Designing a minibinder for a moth fatty-acid binding protein

The binder covers a mixed surface of helices, loops and strands, where aromatic and aliphatic side chains lie among polar and charged ones. This surface belongs to a cytosolic fatty-acid binding protein domain from the moth group Gelechioidea. Nothing here is tested at the bench: all structures and effects on binding are model predictions.

Target sequence: MSYLGKEYHLESQENFEAFLDTFGPDAPEAFKKAMLNQKAFLKLVKNGDSYTLYTNSVDNTTKELTFKSGVEFDEQLRGNACKTTITVDGNVVTQVQKFDNGVVMTIKREFTDNQLVATITMSQWDGVAKRIYKA

The starting binder, 64 residues long: MEIPPVALRSDAELERLLRAKSREAREAARRGEDLELLYLVRLDGQPVFYHFTARGVKAFMPVN

Backbone model:
């Protein structure tokens, strides 16, 4: 699969501010600004039957998330724990996060040689956000 | 408002941070100050923003 191991860098985004507003009226402006101005990158690497998703944080440190396709795992921090499943189906990588309050967030990532389109939805939001990356 | 990064090694360290910063915001409110604190916390490689006010702490997950 030709997209594996490639770095994709955020080029544009659609409706992402509206998505961030779903975090509620108490979400701090500094958090929303950090997410809106993030120079995001993404790389997916396969090692045997495992995958590692590399992303940057807003402080430019790299997050590494290792998973097996379709196998649920815990992402746990106090006050924001979730159960996450990431499924790799050809060039489509779907991440589903189920939070303790019943919210479900889905990020569908469609890879091509030159582009990554990430589509973001949430169970309690009628909108759709997109983040578009270029290789 | 600052977003200082904090790397933690355990749930106990996170609990101490949450308790200490919540107390700091409540004590400031008792003095008539409207203190807000925002930290980007990492535990086991998982980044989360924690926002502290006199009303408590709320967590916000970064999204890529």
């Amino acid at each position: 699969m030709s997209y594996l191991g490639k770095e994709y860098h955020l080029e544009s985004q659609e409706n992402f501010e509206a998505f961030l507003d779903t975090f509620g009226p108490d979400a701090p402006e500094a958090f929303k600004k950090a997410m809106l101005n993030q120079k995001a990158f993404l790389k997916l690497v396969k090692n045997g039957d495992s995958y590692t998703l590399y992303t940057n944080s807003v402080d430019n440190t790299t997050k590494e998330l290792t998973f097996k396709s379709g196998v649920e795992f815990d992402e746990q921090l106090r006050g924001n724990a979730c159960k996450t499943t990431i499924t790799v189906d050809g060039n489509v990588v779907t991440q589903v996060q189920k939070f303790d309050n019943g919210v479900v967030m889905t990020i569908k990532r469609e890879f091509t040689d030159n582009q990554l389109v990430a589509t973001i939805t949430m169970s309690q939001w009628d909108g759709v956000a997109k983040r578009i990356y270029k290789a | 408002m600052e977003i200082p990064p904090v790397a933690l090694r355990s749930d106990a360290e996170l609990e101490r941070l949450l308790r200490a910063k919540s107390r700091e915001a409540r004590e400031a409110a008792r003095r008539g100050e409207d203190l807000e604190l925002l930290y980007l916390v990492r535990l086991d490689g998982q980044p989360v923003f924690y926002h502290f006010t006199a009303r408590g702490v709320k967590a916000f997950m970064p999204v890529n």

Each candidate edits the working design, meaning the best binder up to that point, and is compared with it.

Candidate 1. What does P5R do in the binder's first strand?

Result: Predicted affinity rises sharply, and R5 enters the working design. Proline only grazes target D59, whereas arginine lies against it. A long, positive side chain plausibly suits this acidic loop residue, although no salt bridge appears. The gain comes despite binder Q46 losing its hydrogen bond to target K63.

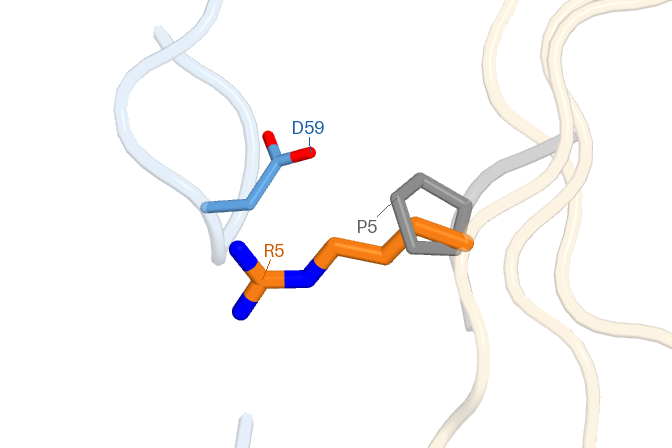
P5R beside target D59, with the old side chain gray, the new one orange and target residues blue. Each close-up shows one of several predicted models, with close polar atoms joined by dashes; the text goes by what most predictions agree on, which may be fewer bonds.

Candidate 2. How does F60Y, which adds a hydroxyl in the fourth strand, compare?

Result: The predicted effect is positive, and Y60 is kept. Both rings nestle against target F23, A27, P28 and F31, so tyrosine preserves the hydrophobic fit. Elsewhere, binder L43 reaches target L77 and binder Q46 regains its bond to target K63, while other contacts lapse. The ring's own contacts do not explain the gain.

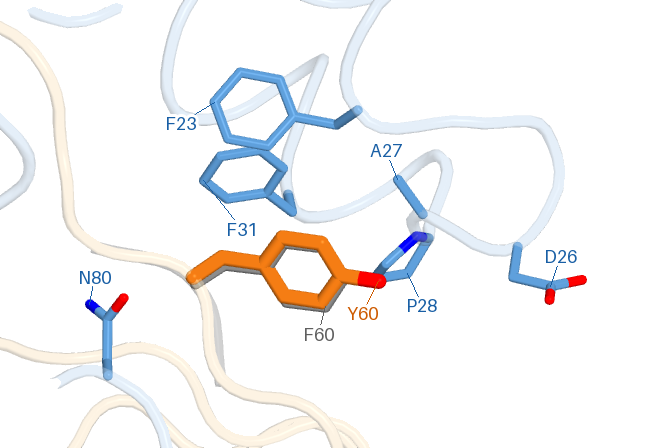
F60Y among target F23, A27, P28 and F31.

Candidate 3. What happens with A59P, one position earlier?

Result: The calculation shows essentially no change, so the working design stays. Proline touches target G79 and N80 just as alanine does, suggesting that either compact residue fits against this loop.

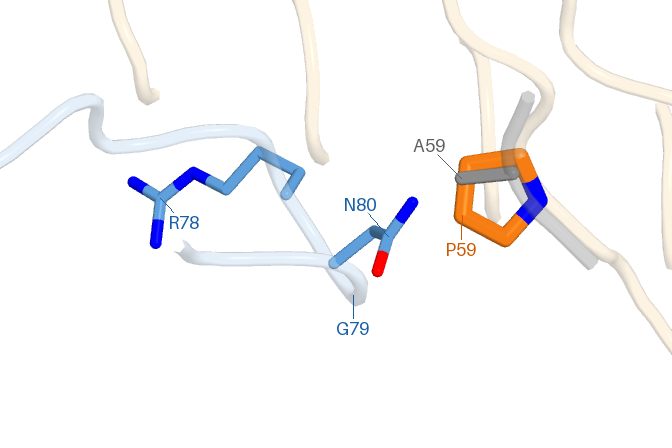
A59P beside target R78, G79 and N80.

Candidate 4. How does the third strand respond to Q46V?

Result: This candidate underperforms in silico and is dropped. Glutamine hydrogen-bonds to target K63 and rests on target L77. Valine cannot form that bond and hardly reaches the leucine, so it is probably too short for the site.

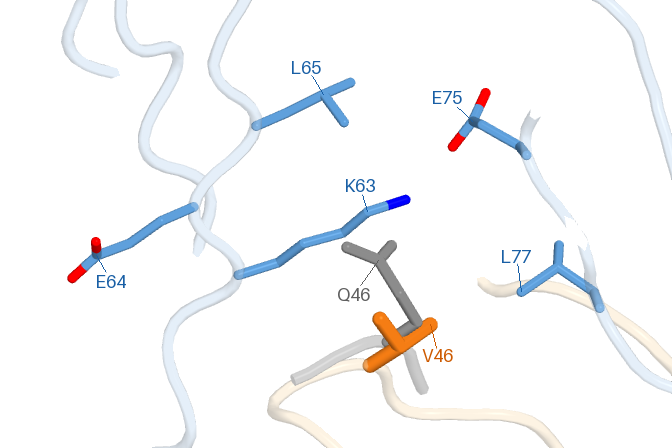
Q46V near target K63 and L77.

Candidate 5. What follows from Y60V, a switch from aromatic to branched?

Result: The predicted effect is strongly negative. The model can no longer place the binder reliably, so no new contacts can be read. Phenylalanine and tyrosine both span target F23, A27, P28 and F31, and valine likely leaves too much of that patch unfilled.

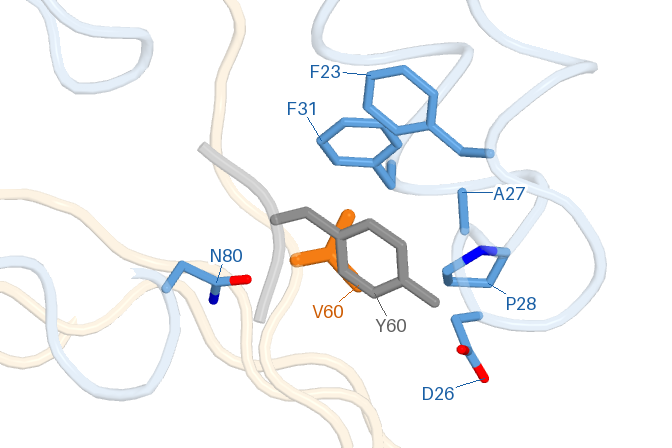
Y60V with target F23, A27, P28 and F31.

Candidate 6. How do F49L+R55K+A59D fare together?

Result: The combination is heavily disfavored by the calculation, and its bound position is uncertain. In the working design, binder F49 covers target F31, A34 and V58, binder R55 brushes target D26, and binder A59 meets target G79 and N80. Losing the ring or putting a charge against the loop could each hurt, but the effects cannot be separated.

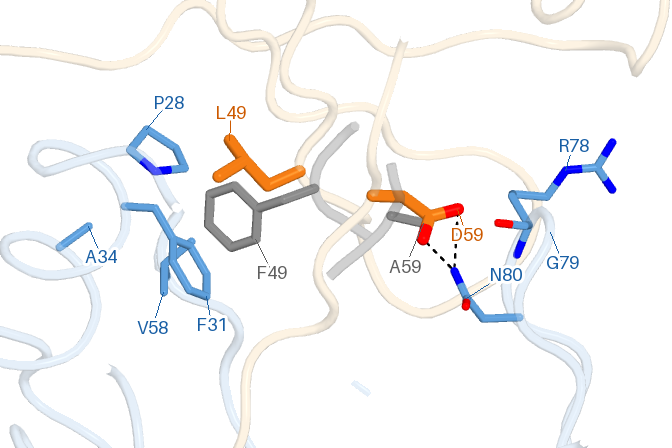
A59D and F49L, with target F31, A34, V58, G79 and N80.

Candidate 7. What does the longer side chain of V48M bring?

Result: Predicted affinity holds about level, and the edit is not adopted. Valine contacts target L77, while methionine reaches target N80 instead, apparently an even trade.

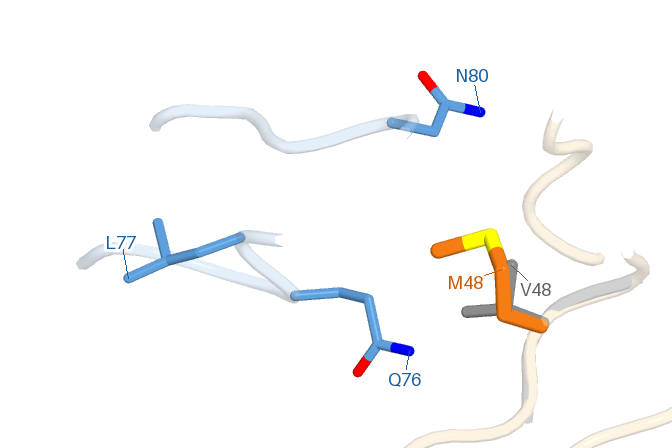
V48M near target L77 and N80.

Candidate 8. What is the effect of I3S+L40F+Y50I?

Result: Predicted affinity falls steeply, and no dependable complex emerges. Before the edits, binder I3 touches target A30, binder L40 lies against target V58 and D59, and binder Y50 hydrogen-bonds to the backbone of target R78. Serine offers less hydrophobic surface, phenylalanine may crowd its site, and isoleucine lacks a hydroxyl. Any of these could contribute.

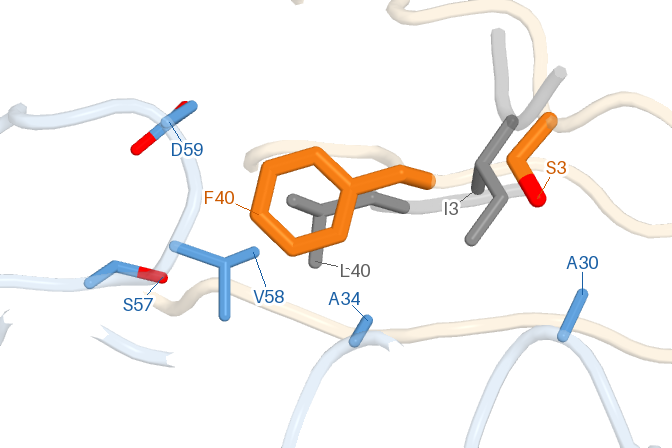
L40F and I3S, with target A30, V58 and D59.

Candidate 9. Where does E15Y+L18F+F49V, spanning helix and strand, lead?

Result: It is expected to be a much weaker binder. Binder E15 and L18 both contact target R78, the glutamate through a salt bridge, and neither aromatic replacement keeps a lasting hold on the target. Valine at binder position 49 retains target F31 but loses A34 and V58. New salt bridges, from binder R5 to target D59 and binder D11 to target R78, evidently do not compensate.

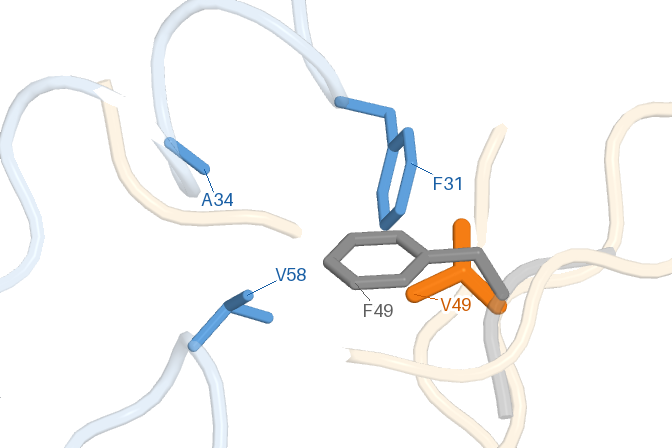
F49V facing target F31, A34 and V58.

Candidate 10. And E15F+R42E+F49K, which changes the charge at each site?

Result: This candidate underperforms badly in silico, with no trustworthy binding arrangement. The edits remove the acid that pairs with target R78, replace the arginine that bonds to target T61 and T62, and put a charge where a ring meets target F31. Each is a plausible liability, and none is isolated.

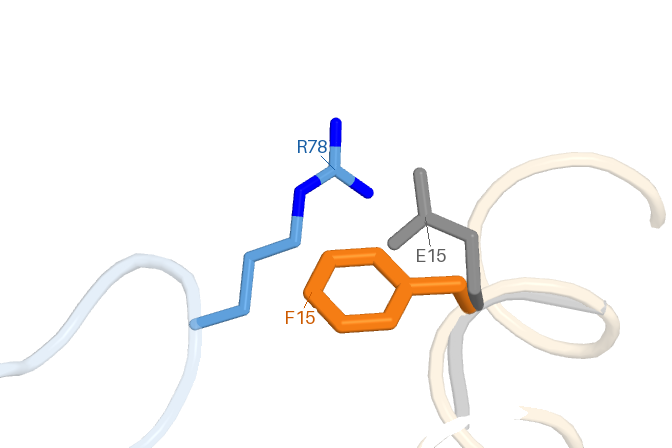
E15F near target R78, with the variant laid onto the earlier design's pose.

Candidate 11. What does R42L do in the second strand?

Result: Predicted affinity falls, so arginine stays. It hydrogen-bonds to target T61 and the backbone of T62, whereas leucine merely skims target D59. This polar edge seems to suit a long hydrogen-bond donor.

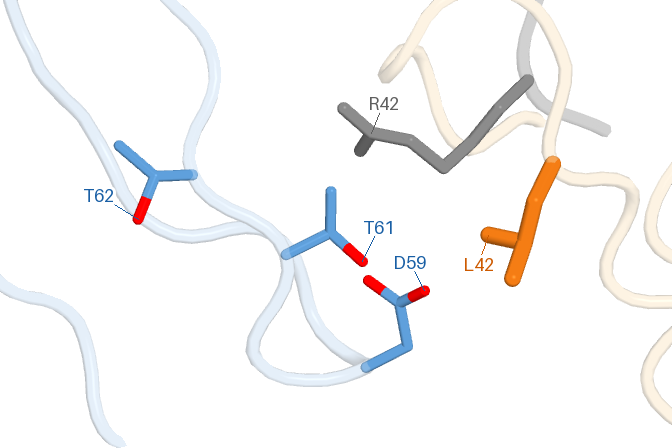
R42L near target D59, T61 and T62.

Candidate 12. How does K21R+V48M+A59P compare?

Result: It outperforms in silico, and the whole set joins the working design. Binder position 21 makes no lasting target contact with either side chain. Binder M48 rests on target L77, as valine did, and binder P59 keeps target G79 but loses N80. Target R78 changes partners, from binder E15 and L18 to D11, L14 and L43, with D11 supplying the salt bridge. Since V48M and A59P were each neutral alone, the gain may come from K21R or from the combination.

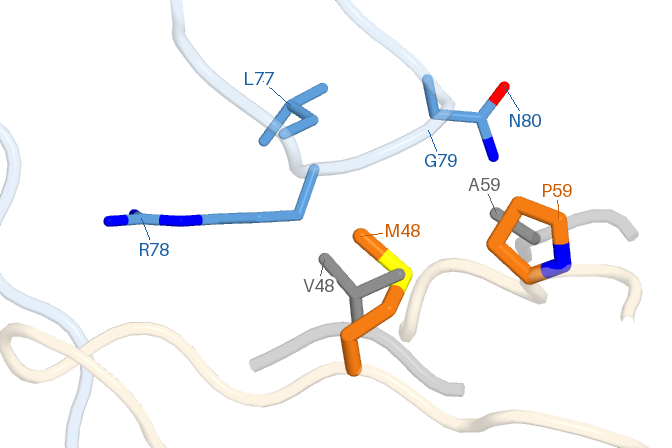
A59P and V48M along target L77, R78, G79 and N80.

Candidate 13. What happens when M48V restores the original residue?

Result: The reversal is disfavored by the calculation, so methionine remains. Valine now scarcely reaches target L77, and the salt bridges from binder D11 and D44 to target R78 disappear. Methionine's length thus appears useful alongside R21 and P59, although it made no difference without them.

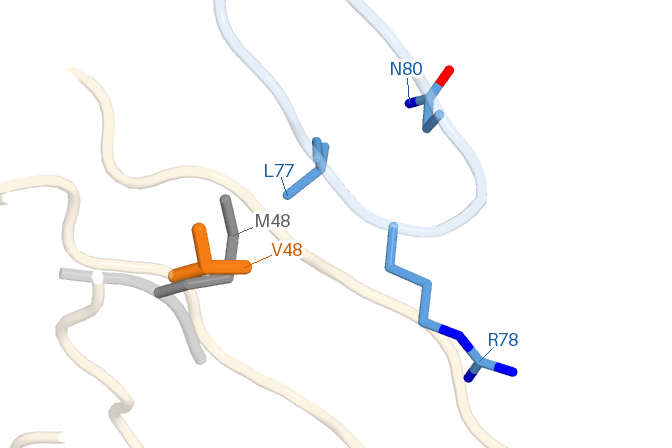
M48V beside target L77, R78 and N80.

Candidate 14. Does P4E, near the binder's N-terminus, matter?

Result: The predicted effect is neutral, and the working design is unchanged. Neither proline nor glutamate engages the target consistently, which probably explains the tolerance.

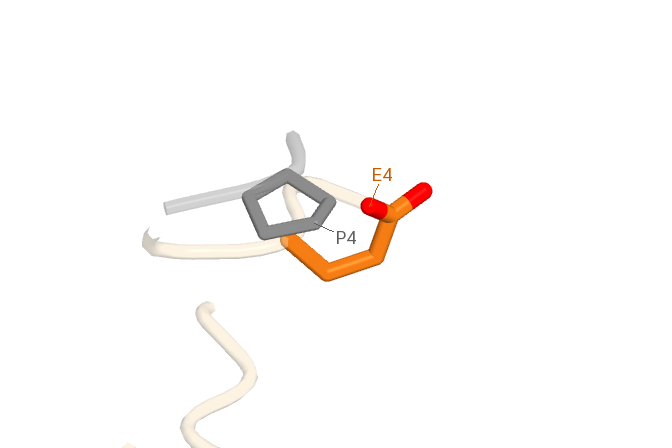
P4E, with no target residue close enough to be drawn.

Candidate 15. What comes of L38A in the second strand?

Result: The calculation disfavors it strongly. Leucine fits against target P28, A30 and F31, while alanine loses touch with them. Binder F49 shifts toward target P28 and A30 and away from V58, and binder Y60 loses a hydrogen bond to the backbone of target A27. Leucine's bulk seems to fill this site and keep nearby rings in place.

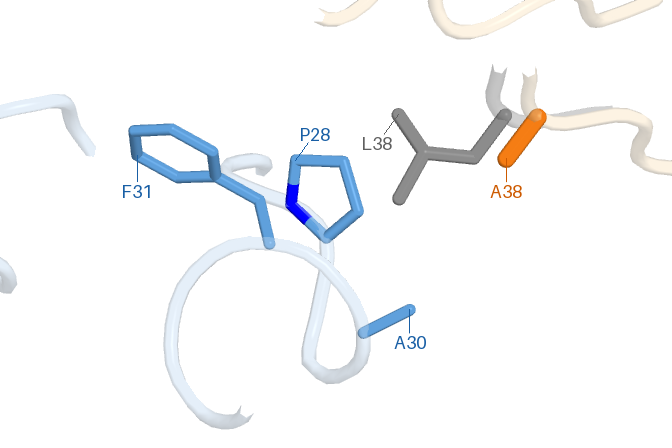
L38A facing target P28, A30 and F31.

Candidate 16. How does M61F fare in the binder's tail?

Result: Predicted affinity is about the same, and methionine is retained. Phenylalanine keeps target L77 and F99 and adds F23 and N80. However, binder Y50 loses its bond to the backbone of target R78, and binder L14 leaves that residue, perhaps cancelling the benefit.

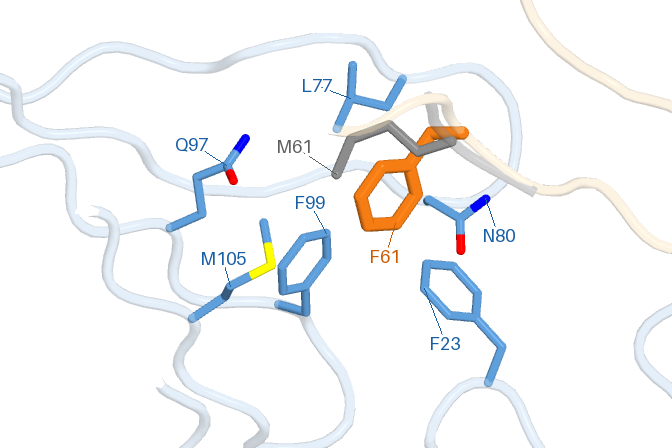
M61F among target F23, L77, N80 and F99.

Candidate 17. What does P47S+M48V+N64Q produce?

Result: A weaker binder is expected, and the edits are discarded. Binder S47 gains a hydrogen bond to target D59, where proline only brushed target S57 and K63. Binder Q64 keeps asparagine's contacts with target T55 and Y133 and adds bonds to target F41, N56 and R109. But binder V48 again falls short of target L77. M48V is unfavorable alone and could account for the loss, leaving the other edits' value unknown.

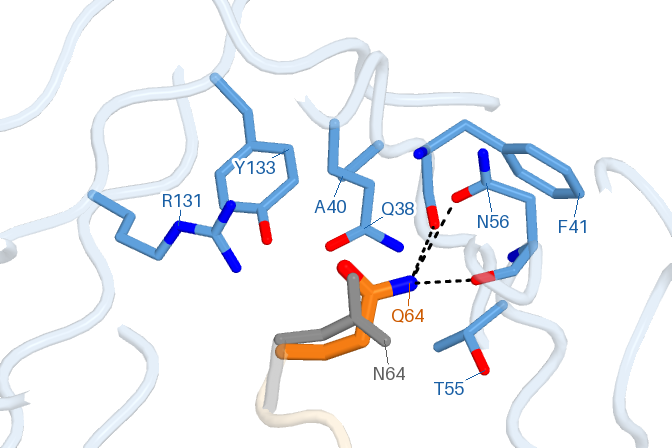
N64Q near target F41, T55, N56 and Y133.

Candidate 18. What does Q46E, an acid in place of an amide, do?

Result: The predicted effect is negative, so glutamine stays. Both residues lean on target L77, and the contacts leave the loss unexplained. A negative charge may be poorly accommodated beside that hydrophobic side chain.

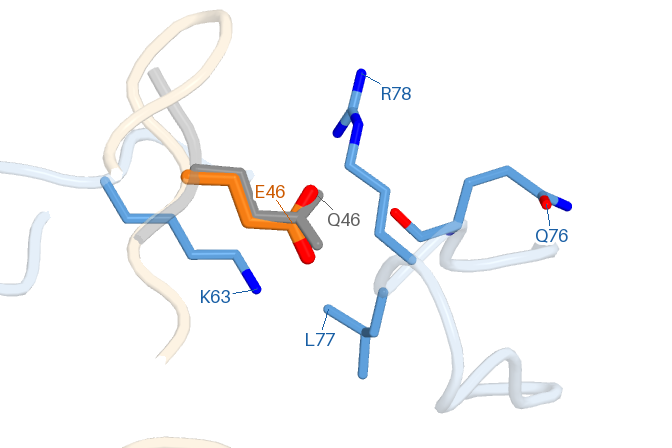
Q46E near target K63, Q76, L77 and R78.

The best design overall is candidate 12, which carries P5R+K21R+V48M+A59P+F60Y. Its interface is modelled with confidence, and it is predicted to bind far better than the start.

Final sequence: MEIPRVALRSDAELERLLRARSREAREAARRGEDLELLYLVRLDGQPMFYHFTARGVKPYMPVN

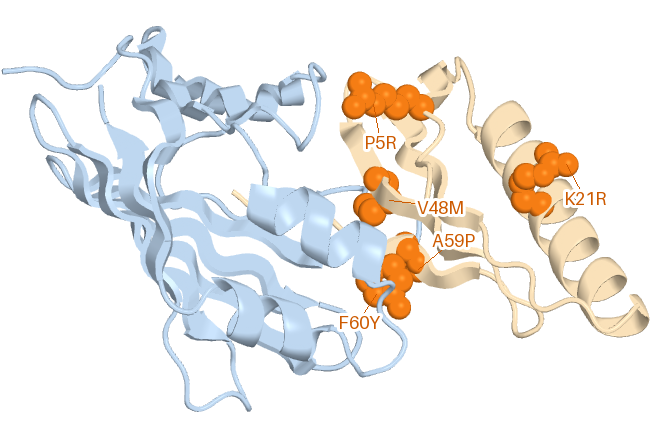
The final complex, with the target pale blue, the binder pale orange and side chains that differ from the start as orange spheres.

The predictions favor substantial hydrophobic side chains against the target patch around F23, P28, A30 and F31: leucine at binder position 38 and an aromatic ring, preferably tyrosine, at 60. Shrinking either carries a large predicted cost. Binder F49 also looks worth keeping, though it was only changed alongside other residues.

Around this core, the predictions favor arginine at binder position 5, beside target D59, and at 42, beside target T61. Target L77 is best served by glutamine at binder position 46 and, with R21 and P59 present, methionine at 48. In the final model, target R78 pairs with binder D11 and D44, and the binder's tail reaches target F19, M35, F99 and Y133, though these contacts are little tested. Avoid leucine at binder position 42 and valine or glutamate at 46, and do not assume that extra contacts alone will raise predicted affinity.